# Fitting a small helical binder to a putative acetyltransferase

How do you grip a surface that mixes charges, greasy side chains and exposed backbone? That is the problem posed by this putative acetyltransferase from Actinomycetes, where each polar group a binder buries needs a partner to replace the water it loses.

Target sequence: MPDLVVRRVQPSDRPVMERLWLMFRHDMSEFQGQLPRPDGSFRTEWLEKVLTGDPEWAGYLISLGENPVGFCFMRALQQPVHVLNAFFMVRAVRRSGFGLRAVQEVLSHHPGPCDVAFQANNEKAVRFWQRVAMEVSGDVWTQEARPIAGKPDATPDLWISFKV

Starting binder, 73 residues: MLKKEELKEMLHKLIREFEHGEDLEGFDGEAMIKEADAVEKEILAKSEPEDREYFKKEFKKLRKDIKEAAKKN

Computed backbone of the complex, before any changes:
């Protein structure tokens, strides 16, 4: 039975991370509306923050045994409130509770207030982040819609705030 | 007047929101500058005189970051 492994991303993980990143951006395009660039890529600014060791960021590679299955990025790590910036699991493993276990392990490394943002029409994300907040901080969490910065006419995104 | 730490949280919240929004399709740098200017005005109005230069400097850095993000769209 393969073990769930959550470890810090290292610069040598770039090839694996670039492949998982493309899968993630493909999934998120359903809700965010981004098209690939003409060369088939998506923007990589967050991935570069993780791979280049920016102290505001931490990336975690999630594996089952030897097989990479996802990642979780934290940011704003030198600020009073941290952000769970991005989370991705390949579709093959989403039904098994591995996502929740992986996020809980990532969060255990980053105690304190935490925010996560997501699209309100992504119903699976809404339920997942509510469950994470409940599991991590009990009934002491909040949810609010916030206008999207730089997109004043767009439907607001949801933010959940909780304590690790 | 509000305490510096409370006003810093208002700024940090705006920054967390900017960093989320700048990655999204259709990010409008001019709109984001207007948002930042409005929040700066509110923060300066609620700040003690001795804290105002700190916030002006922070918003100058934020507007630089907004302009850079706008170039990538």
């Amino acid at each position: 039975m393969p073990d769930l492994v959550v470890r810090r991303v290292q610069p040598s993980d770039r090839p694996v991370m670039e492949r998982l990143w493309l899968m993630f951006r493909h999934d998120m395009s359903e809700f965010q509306g981004q098209l690939p660039r003409p060369d088939g890529s998506f923007r990589t600014e967050w991935l570069e923050k993780v791979l280049t060791g920016d102290p505001e960021w931490a990336g975690y590679l999630i594996s089952l045994g030897e097989n990479p299955v996802g990642f979780c990025f934290m940011r704003a790590l030198q600020q009073p409130v941290h952000v769970l910036n991005a989370f991705f699991m390949v579709r093959a493993v989403r039904r098994s509770g591995f996502g929740l276990r992986a996020v809980q392990e990532v969060l255990s490394h980053h105690p304190g207030p935490c925010d996560v943002a997501f699209q309100a029409n992504n119903e699976k994300a809404v339920r997942f982040w509510q469950r994470v907040a409940m599991e991590v901080s009990g009934d002491v969490w909040t949810q609010e819609a916030r206008p999207i910065a730089g997109k004043p006419d767009a439907t607001p995104d949801l933010w959940i705030s909780f304590k690790v | 007047m509000l305490k510096k730490e409370e006003l810093k949280e208002m700024l940090h919240k705006l920054i967390r929101e900017f960093e989320h929004g700048e990655d999204l399709e259709g990010f409008d740098g001019e709109a984001m500058i207007k948002e930042a200017d409005a929040v700066e005005k509110e923060i300066l109005a609620k700040s003690e005189p001795e804290d105002r230069e700190y916030f002006k400097k922070e918003f100058k850095k934020l507007r630089k970051d907004i302009k850079e993000a706008a170039k990538k769209n």

All structures and binding changes here are computational predictions, not measurements. Each candidate is made from the baseline, the best design so far, and compared with it. Changed residues belong to the binder, and the partners they contact belong to the target.

## Candidate 1

Problem: Asp23, ending helix 1, contacts Arg25, Gln34 and Trp46. Leu24, in the following loop, rests on Gln32 and Ile148. Glu35, in helix 2, hydrogen-bonds to Gly150's backbone, and Lys72 grazes Arg43. Do D23A, L24P, E35Y and K72N improve affinity?

Solution: No, predicted affinity drops sharply. No reliable pose emerges, and blame cannot be divided among the changes.

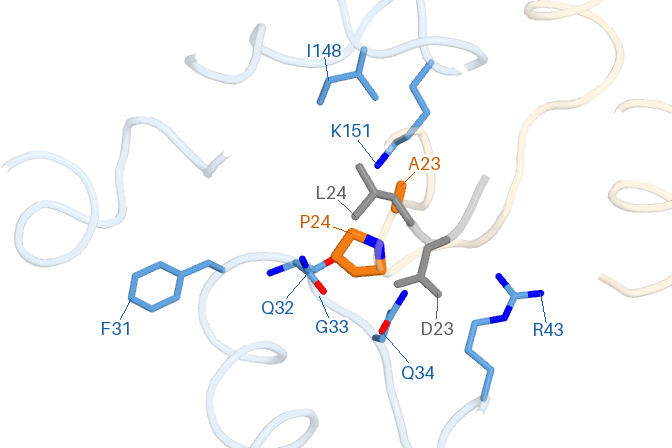
L24P and D23A overlaid on the baseline pose near target Gln34, Arg43 and Ile148, with old side chains gray, new ones orange and target residues blue. Dashes in these pictures mark polar contacts in a single prediction; only those that persist from model to model count as bonds in the text.

## Candidate 2

Problem: Loop residues Phe27 and Asp28 lie against Gly150, Phe27 also covers Ala149, and terminal Asn73 brushes Arg43. Do D23M, F27L, D28N and N73E damage the interface?

Solution: Yes, binding likely suffers badly. With the pose uncertain, the cause stays open.

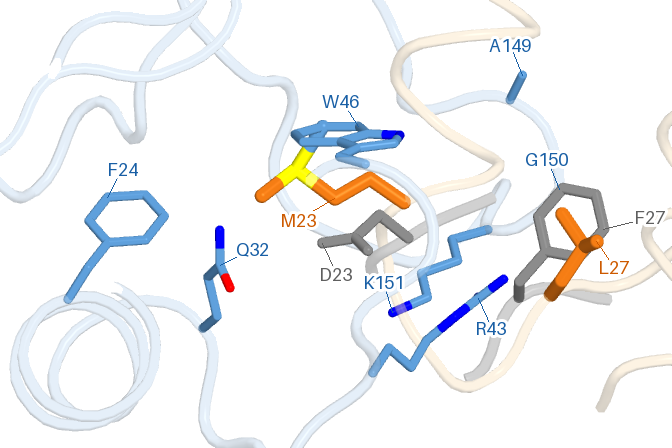
D23M and F27L near target Trp46, Ala149 and Gly150.

## Candidate 3

Problem: Is binding enhanced by E35W, which replaces the carboxylate bonded to Gly150's backbone?

Solution: No, predicted binding is greatly diminished, and the pose is unclear. Tryptophan is bulky and probably cannot take over glutamate's role as hydrogen-bond acceptor.

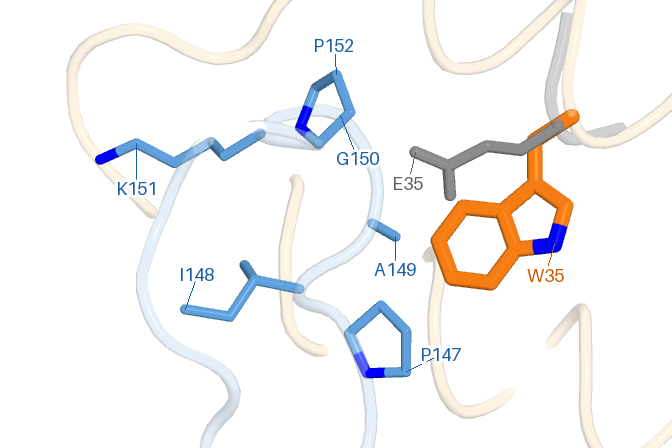
E35W beside target Ala149, Gly150 and Lys151.

## Candidate 4

Problem: In helix 1, Lys13 pairs with Glu144 and leans on Arg146, while Glu9, Gly21 and Glu22 hardly reach the target. Do E9D, K13E, G21A and E22S raise affinity?

Solution: No, computed affinity falls steeply, with no dependable pose. Reversing Lys13's charge is one suspect, but is not tested alone.

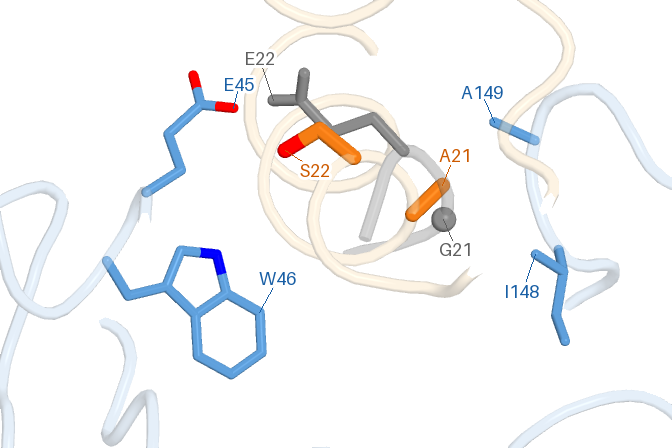
E22S and G21A near target Glu45, Trp46 and Ile148.

## Candidate 5

Problem: Arg16, in helix 1, lies across Val81 and Val83 and pairs with Asp115. Ala31, in helix 2, touches Pro152. Do K13Y, R16L, A31Y and E35F harm the interface?

Solution: Yes, binding likely suffers greatly, and no clear pose forms. Greasy replacements for three charged residues plausibly strand the target's polar groups.

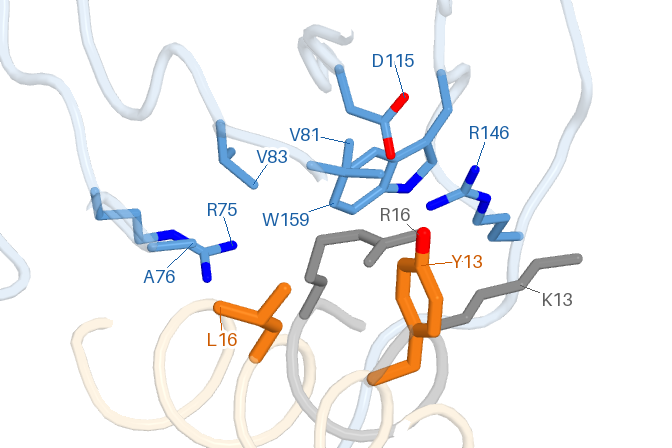
R16L and K13Y near target Val81, Asp115 and Arg146.

## Candidate 6

Problem: Asn73 only skims Arg43. Does N73R enhance binding?

Solution: No, predicted binding is essentially unaltered, so the baseline stays. The new arginine sits near Arg43's like charge, which a mobile chain end can probably tolerate.

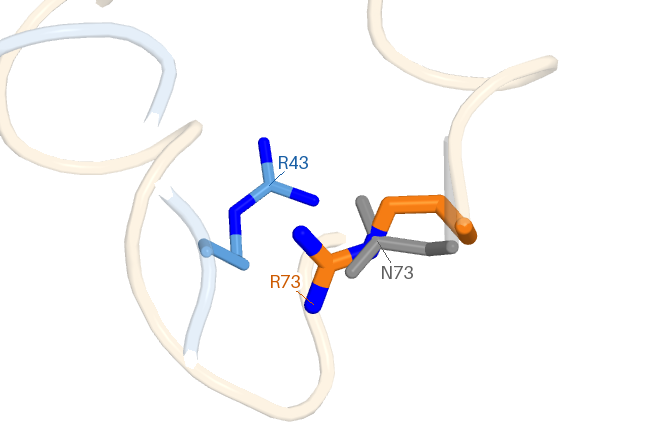
N73R near target Arg43.

## Candidate 7

Problem: Asp23 forms a salt bridge with Arg25 and rests on Trp46, though close to negative Glu45. Does D23V improve affinity?

Solution: No, modelled affinity plunges, leaving no trustworthy pose. Valine branches right beside the backbone, a shape that may fit this helix end poorly.

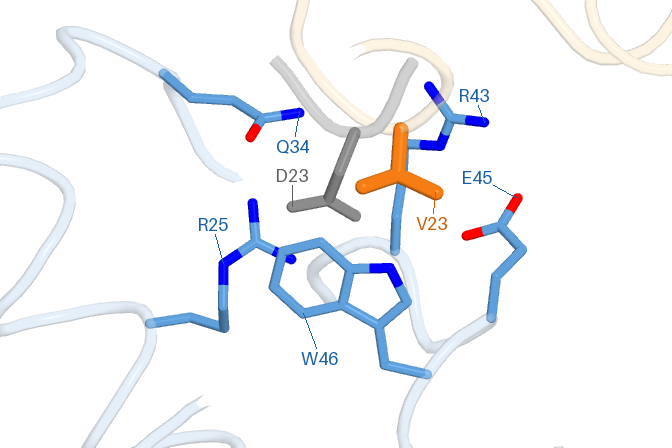
D23V among target Arg25, Glu45 and Trp46.

## Candidate 8

Problem: In helix 1, Glu19 pairs with Arg75, and His20 sits on Ala117 and Trp159 while bonding to Asp157. Phe18 and Glu22 are peripheral. Do F18A, E19D, H20Y and E22W damage the interface?

Solution: Yes, binding likely suffers severely. Asp19 keeps Arg75, and Tyr20 reaches Trp46 and Gln119 but leaves Trp159. Binder Lys13 and Arg16 lose their salt bridges, suggesting that the new contacts come at the price of a shifted helix.

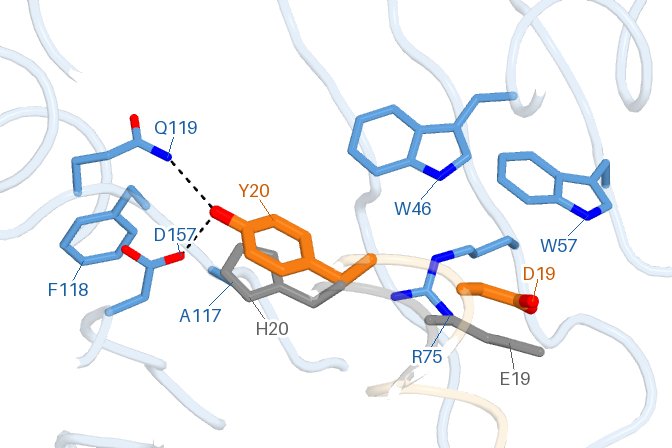
H20Y and E19D near target Trp46, Arg75, Gln119 and Asp157.

## Candidate 9

Problem: Glu17, in helix 1, pairs with Arg146 and lies against Trp159. Is binding enhanced by E17R, E35R, K72E and N73Q?

Solution: No, predicted binding is much diminished, without a settled pose. Arg17 would face a like charge and Arg35 cannot accept glutamate's hydrogen bond; either could contribute.

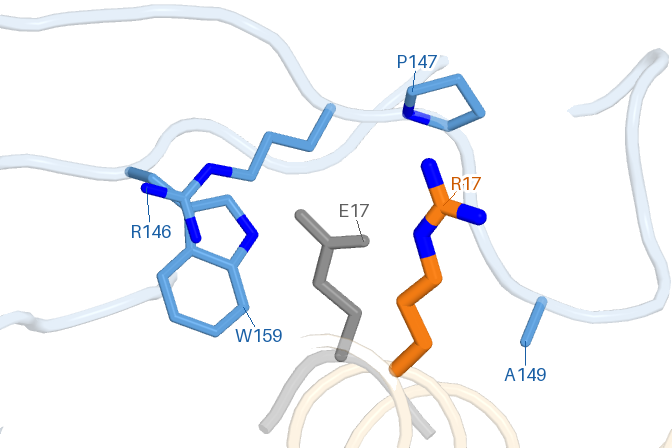
E17R near target Arg146 and Trp159.

## Candidate 10

Problem: His12, in helix 1, touches Pro80, Asp23 pairs with Arg25, and Phe27 covers Ala149 and Gly150. Lys56, in helix 3, has no lasting partner. Do H12Y, D23A, F27W and K56E improve affinity?

Solution: Yes, predicted affinity improves, and all four changes enter the baseline. Tyr12 stays on Pro80. Ala23 gives up the salt bridge but keeps Trp46 and gains a backbone hydrogen bond to Arg43. Trp27 lies on Gly150 and Lys151 and bonds to Ala149's backbone, using a ring NH that phenylalanine lacks. That bond may help, as may removing a charge near Glu45, but credit cannot be separated.

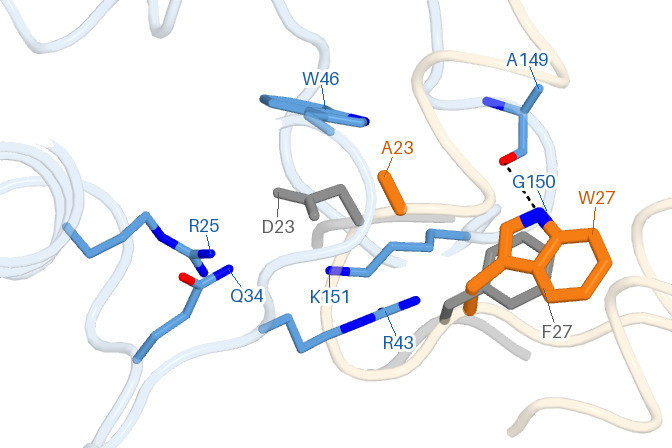
D23A and F27W near target Arg43, Trp46, Ala149 and Lys151.

## Candidate 11

Problem: Glu17 and His20 both rest on Trp159, Glu19 holds Arg75, and loop residue Glu25 bonds through its backbone to Lys151. Do E17M, E19D, H20S and E25F weaken the interface?

Solution: Yes, binding likely suffers heavily, and the pose is unresolved. Losing a salt bridge and histidine's ring together may undermine helix 1.

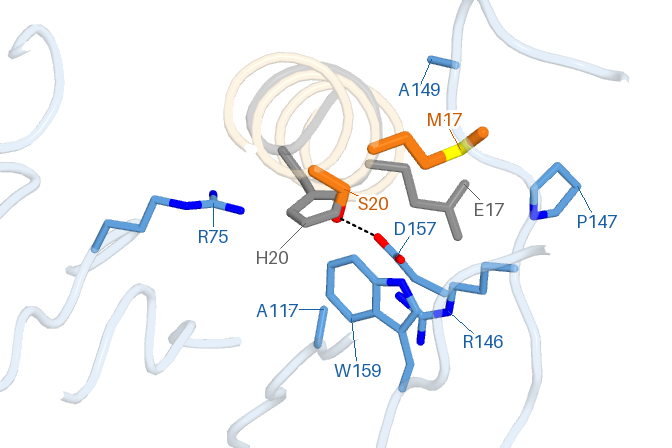
H20S and E17M near target Arg146, Asp157 and Trp159.

## Candidate 12

Problem: Glu19 forms a salt bridge with Arg75. Is binding enhanced by E19N?

Solution: No, computed binding is greatly diminished, with no convincing pose. Shorter and neutral, asparagine probably makes a poor partner for the arginine.

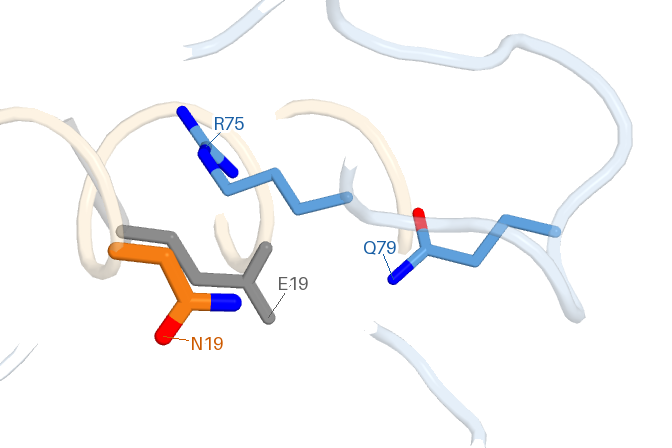
E19N near target Arg75 and Gln79.

## Candidate 13

Problem: Lys57, in helix 3, makes no steady contact. Does K57E improve affinity?

Solution: No, predicted affinity is steady, and the change is not kept. Binder Asn73 gains a hydrogen bond to Arg43, but Glu57 itself stays clear of the target, which probably explains the tolerance.

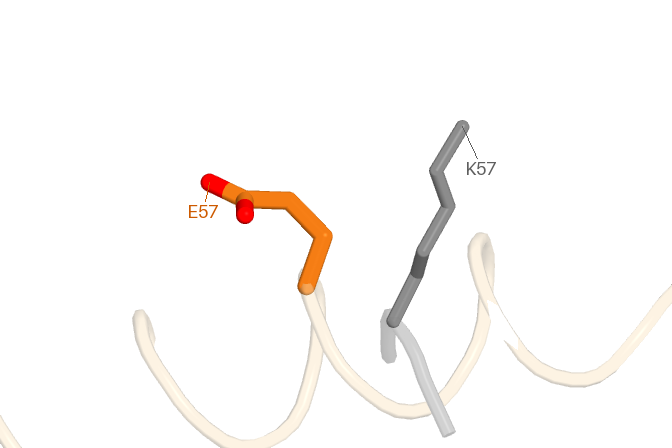
K57E, with no target residue close enough to draw.

## Candidate 14

Problem: Glu9 and Ile15 graze Val81 and Gln79, Ala23 rests on Trp46, and Glu25 bonds to Lys151. Do E9L, I15V, A23D and E25R damage the interface?

Solution: Yes, binding likely suffers badly, and no firm pose appears. Aspartate returns near Glu45 and arginine arrives near Lys151, but repulsion is only a guess.

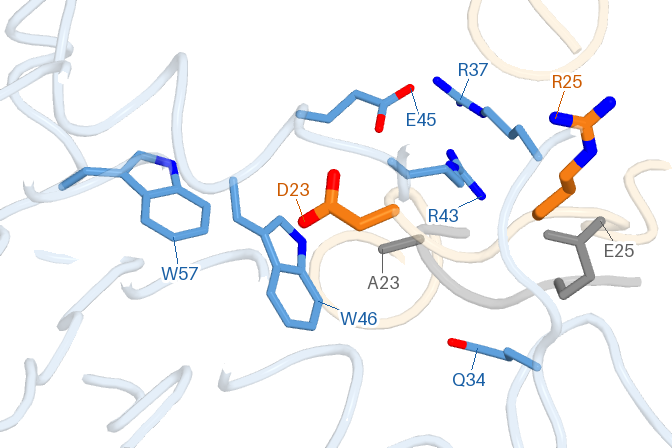
A23D and E25R overlaid on the baseline pose near target Arg37, Arg43 and Glu45.

## Candidate 15

Problem: Leu24 nestles against Ile148. Is binding enhanced by L24Q?

Solution: Yes, predicted binding is enhanced, and Gln24 joins the baseline. It still touches Ile148 and adds hydrogen bonds to Lys151 and Asp157, while binder Asn73 bonds to Arg43. An amide both donates and accepts, which likely suits this oppositely charged pair.

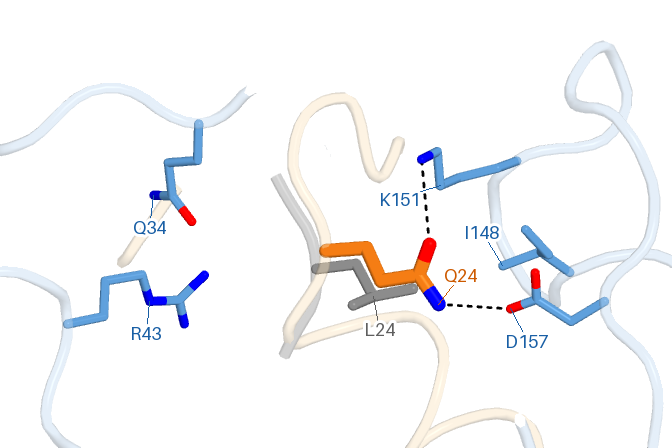
L24Q beside target Ile148, Lys151 and Asp157.

## Candidate 16

Problem: Gln24 links Lys151 and Asp157, Asp28 bonds backbone to backbone with Gly150, and Gly21 and Gly26 skirt that same target loop. Do G21Y, Q24I, G26W and D28Y increase affinity?

Solution: No, modelled affinity drops steeply, with the pose in doubt. Isoleucine cannot make the amide's bonds, and large rings may distort the binder's turn.

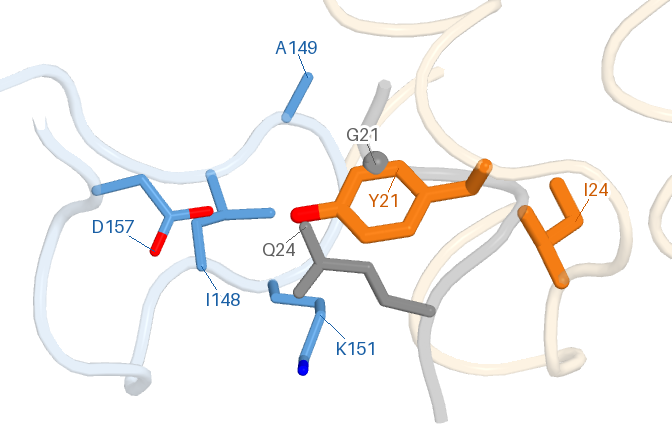
Q24I and G21Y overlaid on the baseline pose near target Ile148, Lys151 and Asp157.

## Candidate 17

Problem: Tyr12 covers Pro80, Glu19 holds Arg75, and Trp27 and Glu35 bond to the backbone of Ala149 and Gly150, respectively. Do Y12A, E19D, W27F and E35Y hurt the interface?

Solution: Yes, binding likely suffers greatly. Asp19 keeps its salt bridge, but Ala12 and Tyr35 lose steady contact and Phe27 lacks tryptophan's hydrogen bond. Binder Gln24 also releases Ile148 and Lys151, suggesting a looser grip on that loop.

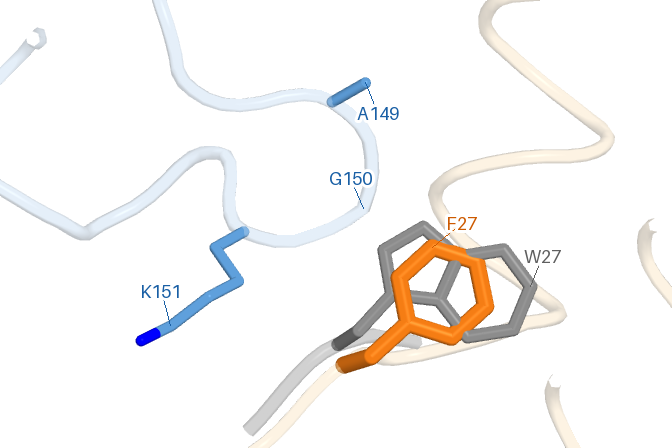
W27F against target Ala149, Gly150 and Lys151.

## Candidate 18

Problem: Glu9 brushes Val81, Glu19 pairs with Arg75, Ala23 touches Trp46, and Ala31 meets Gly150 and Pro152. Is binding enhanced by E9Q, E19S, A23E and A31V?

Solution: No, predicted binding is diminished. Val31 keeps alanine's contacts, and Glu23 gains salt bridges to Arg25 and Arg43, though near Glu45. These apparently cannot offset Ser19 losing its hold on Arg75 and binder Gln24 losing its bond to Lys151.

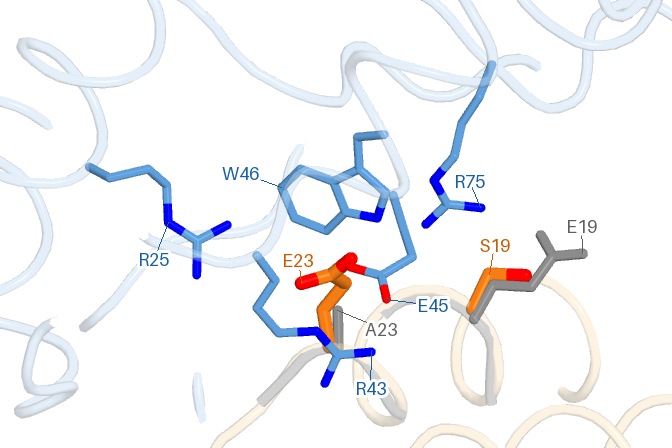
A23E and E19S near target Arg25, Arg43, Glu45 and Arg75.

## What this target wants

The best design is candidate 15, carrying H12Y, D23A, L24Q, F27W and K56E. Its modelled interface is confident, and it is predicted to bind far better than the start.

Final sequence: MLKKEELKEMLYKLIREFEHGEAQEGWDGEAMIKEADAVEKEILAKSEPEDREYFEKEFKKLRKDIKEAAKKN

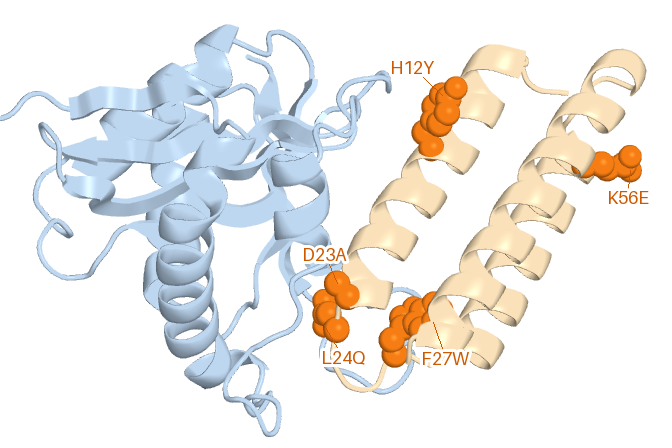
The final complex, with the target pale blue, the binder pale orange and side chains that differ from the start as orange spheres.

Along binder helix 1, the predictions favor matched charges: Arg16 for target Asp115, Glu17 for target Arg146 and, best supported, Glu19 for target Arg75. The best design also sets rings at positions 12 and 20, against target Pro80 and Trp159, and a small alanine at 23, against target Trp46.

Around the target's loop from Ile148 to Pro152, they favor side chains that both pack and hydrogen-bond: the binder's Gln24, Trp27 and Glu35. Binder positions 57 and 73 tolerate the swaps tried, without predicted gain.

The predictions disfavor valine at binder position 23, asparagine at 19 and tryptophan at 35, each tested alone. Combined changes also caution against crowding the binder's loop with large rings, or seeking new contacts at the expense of established polar ones.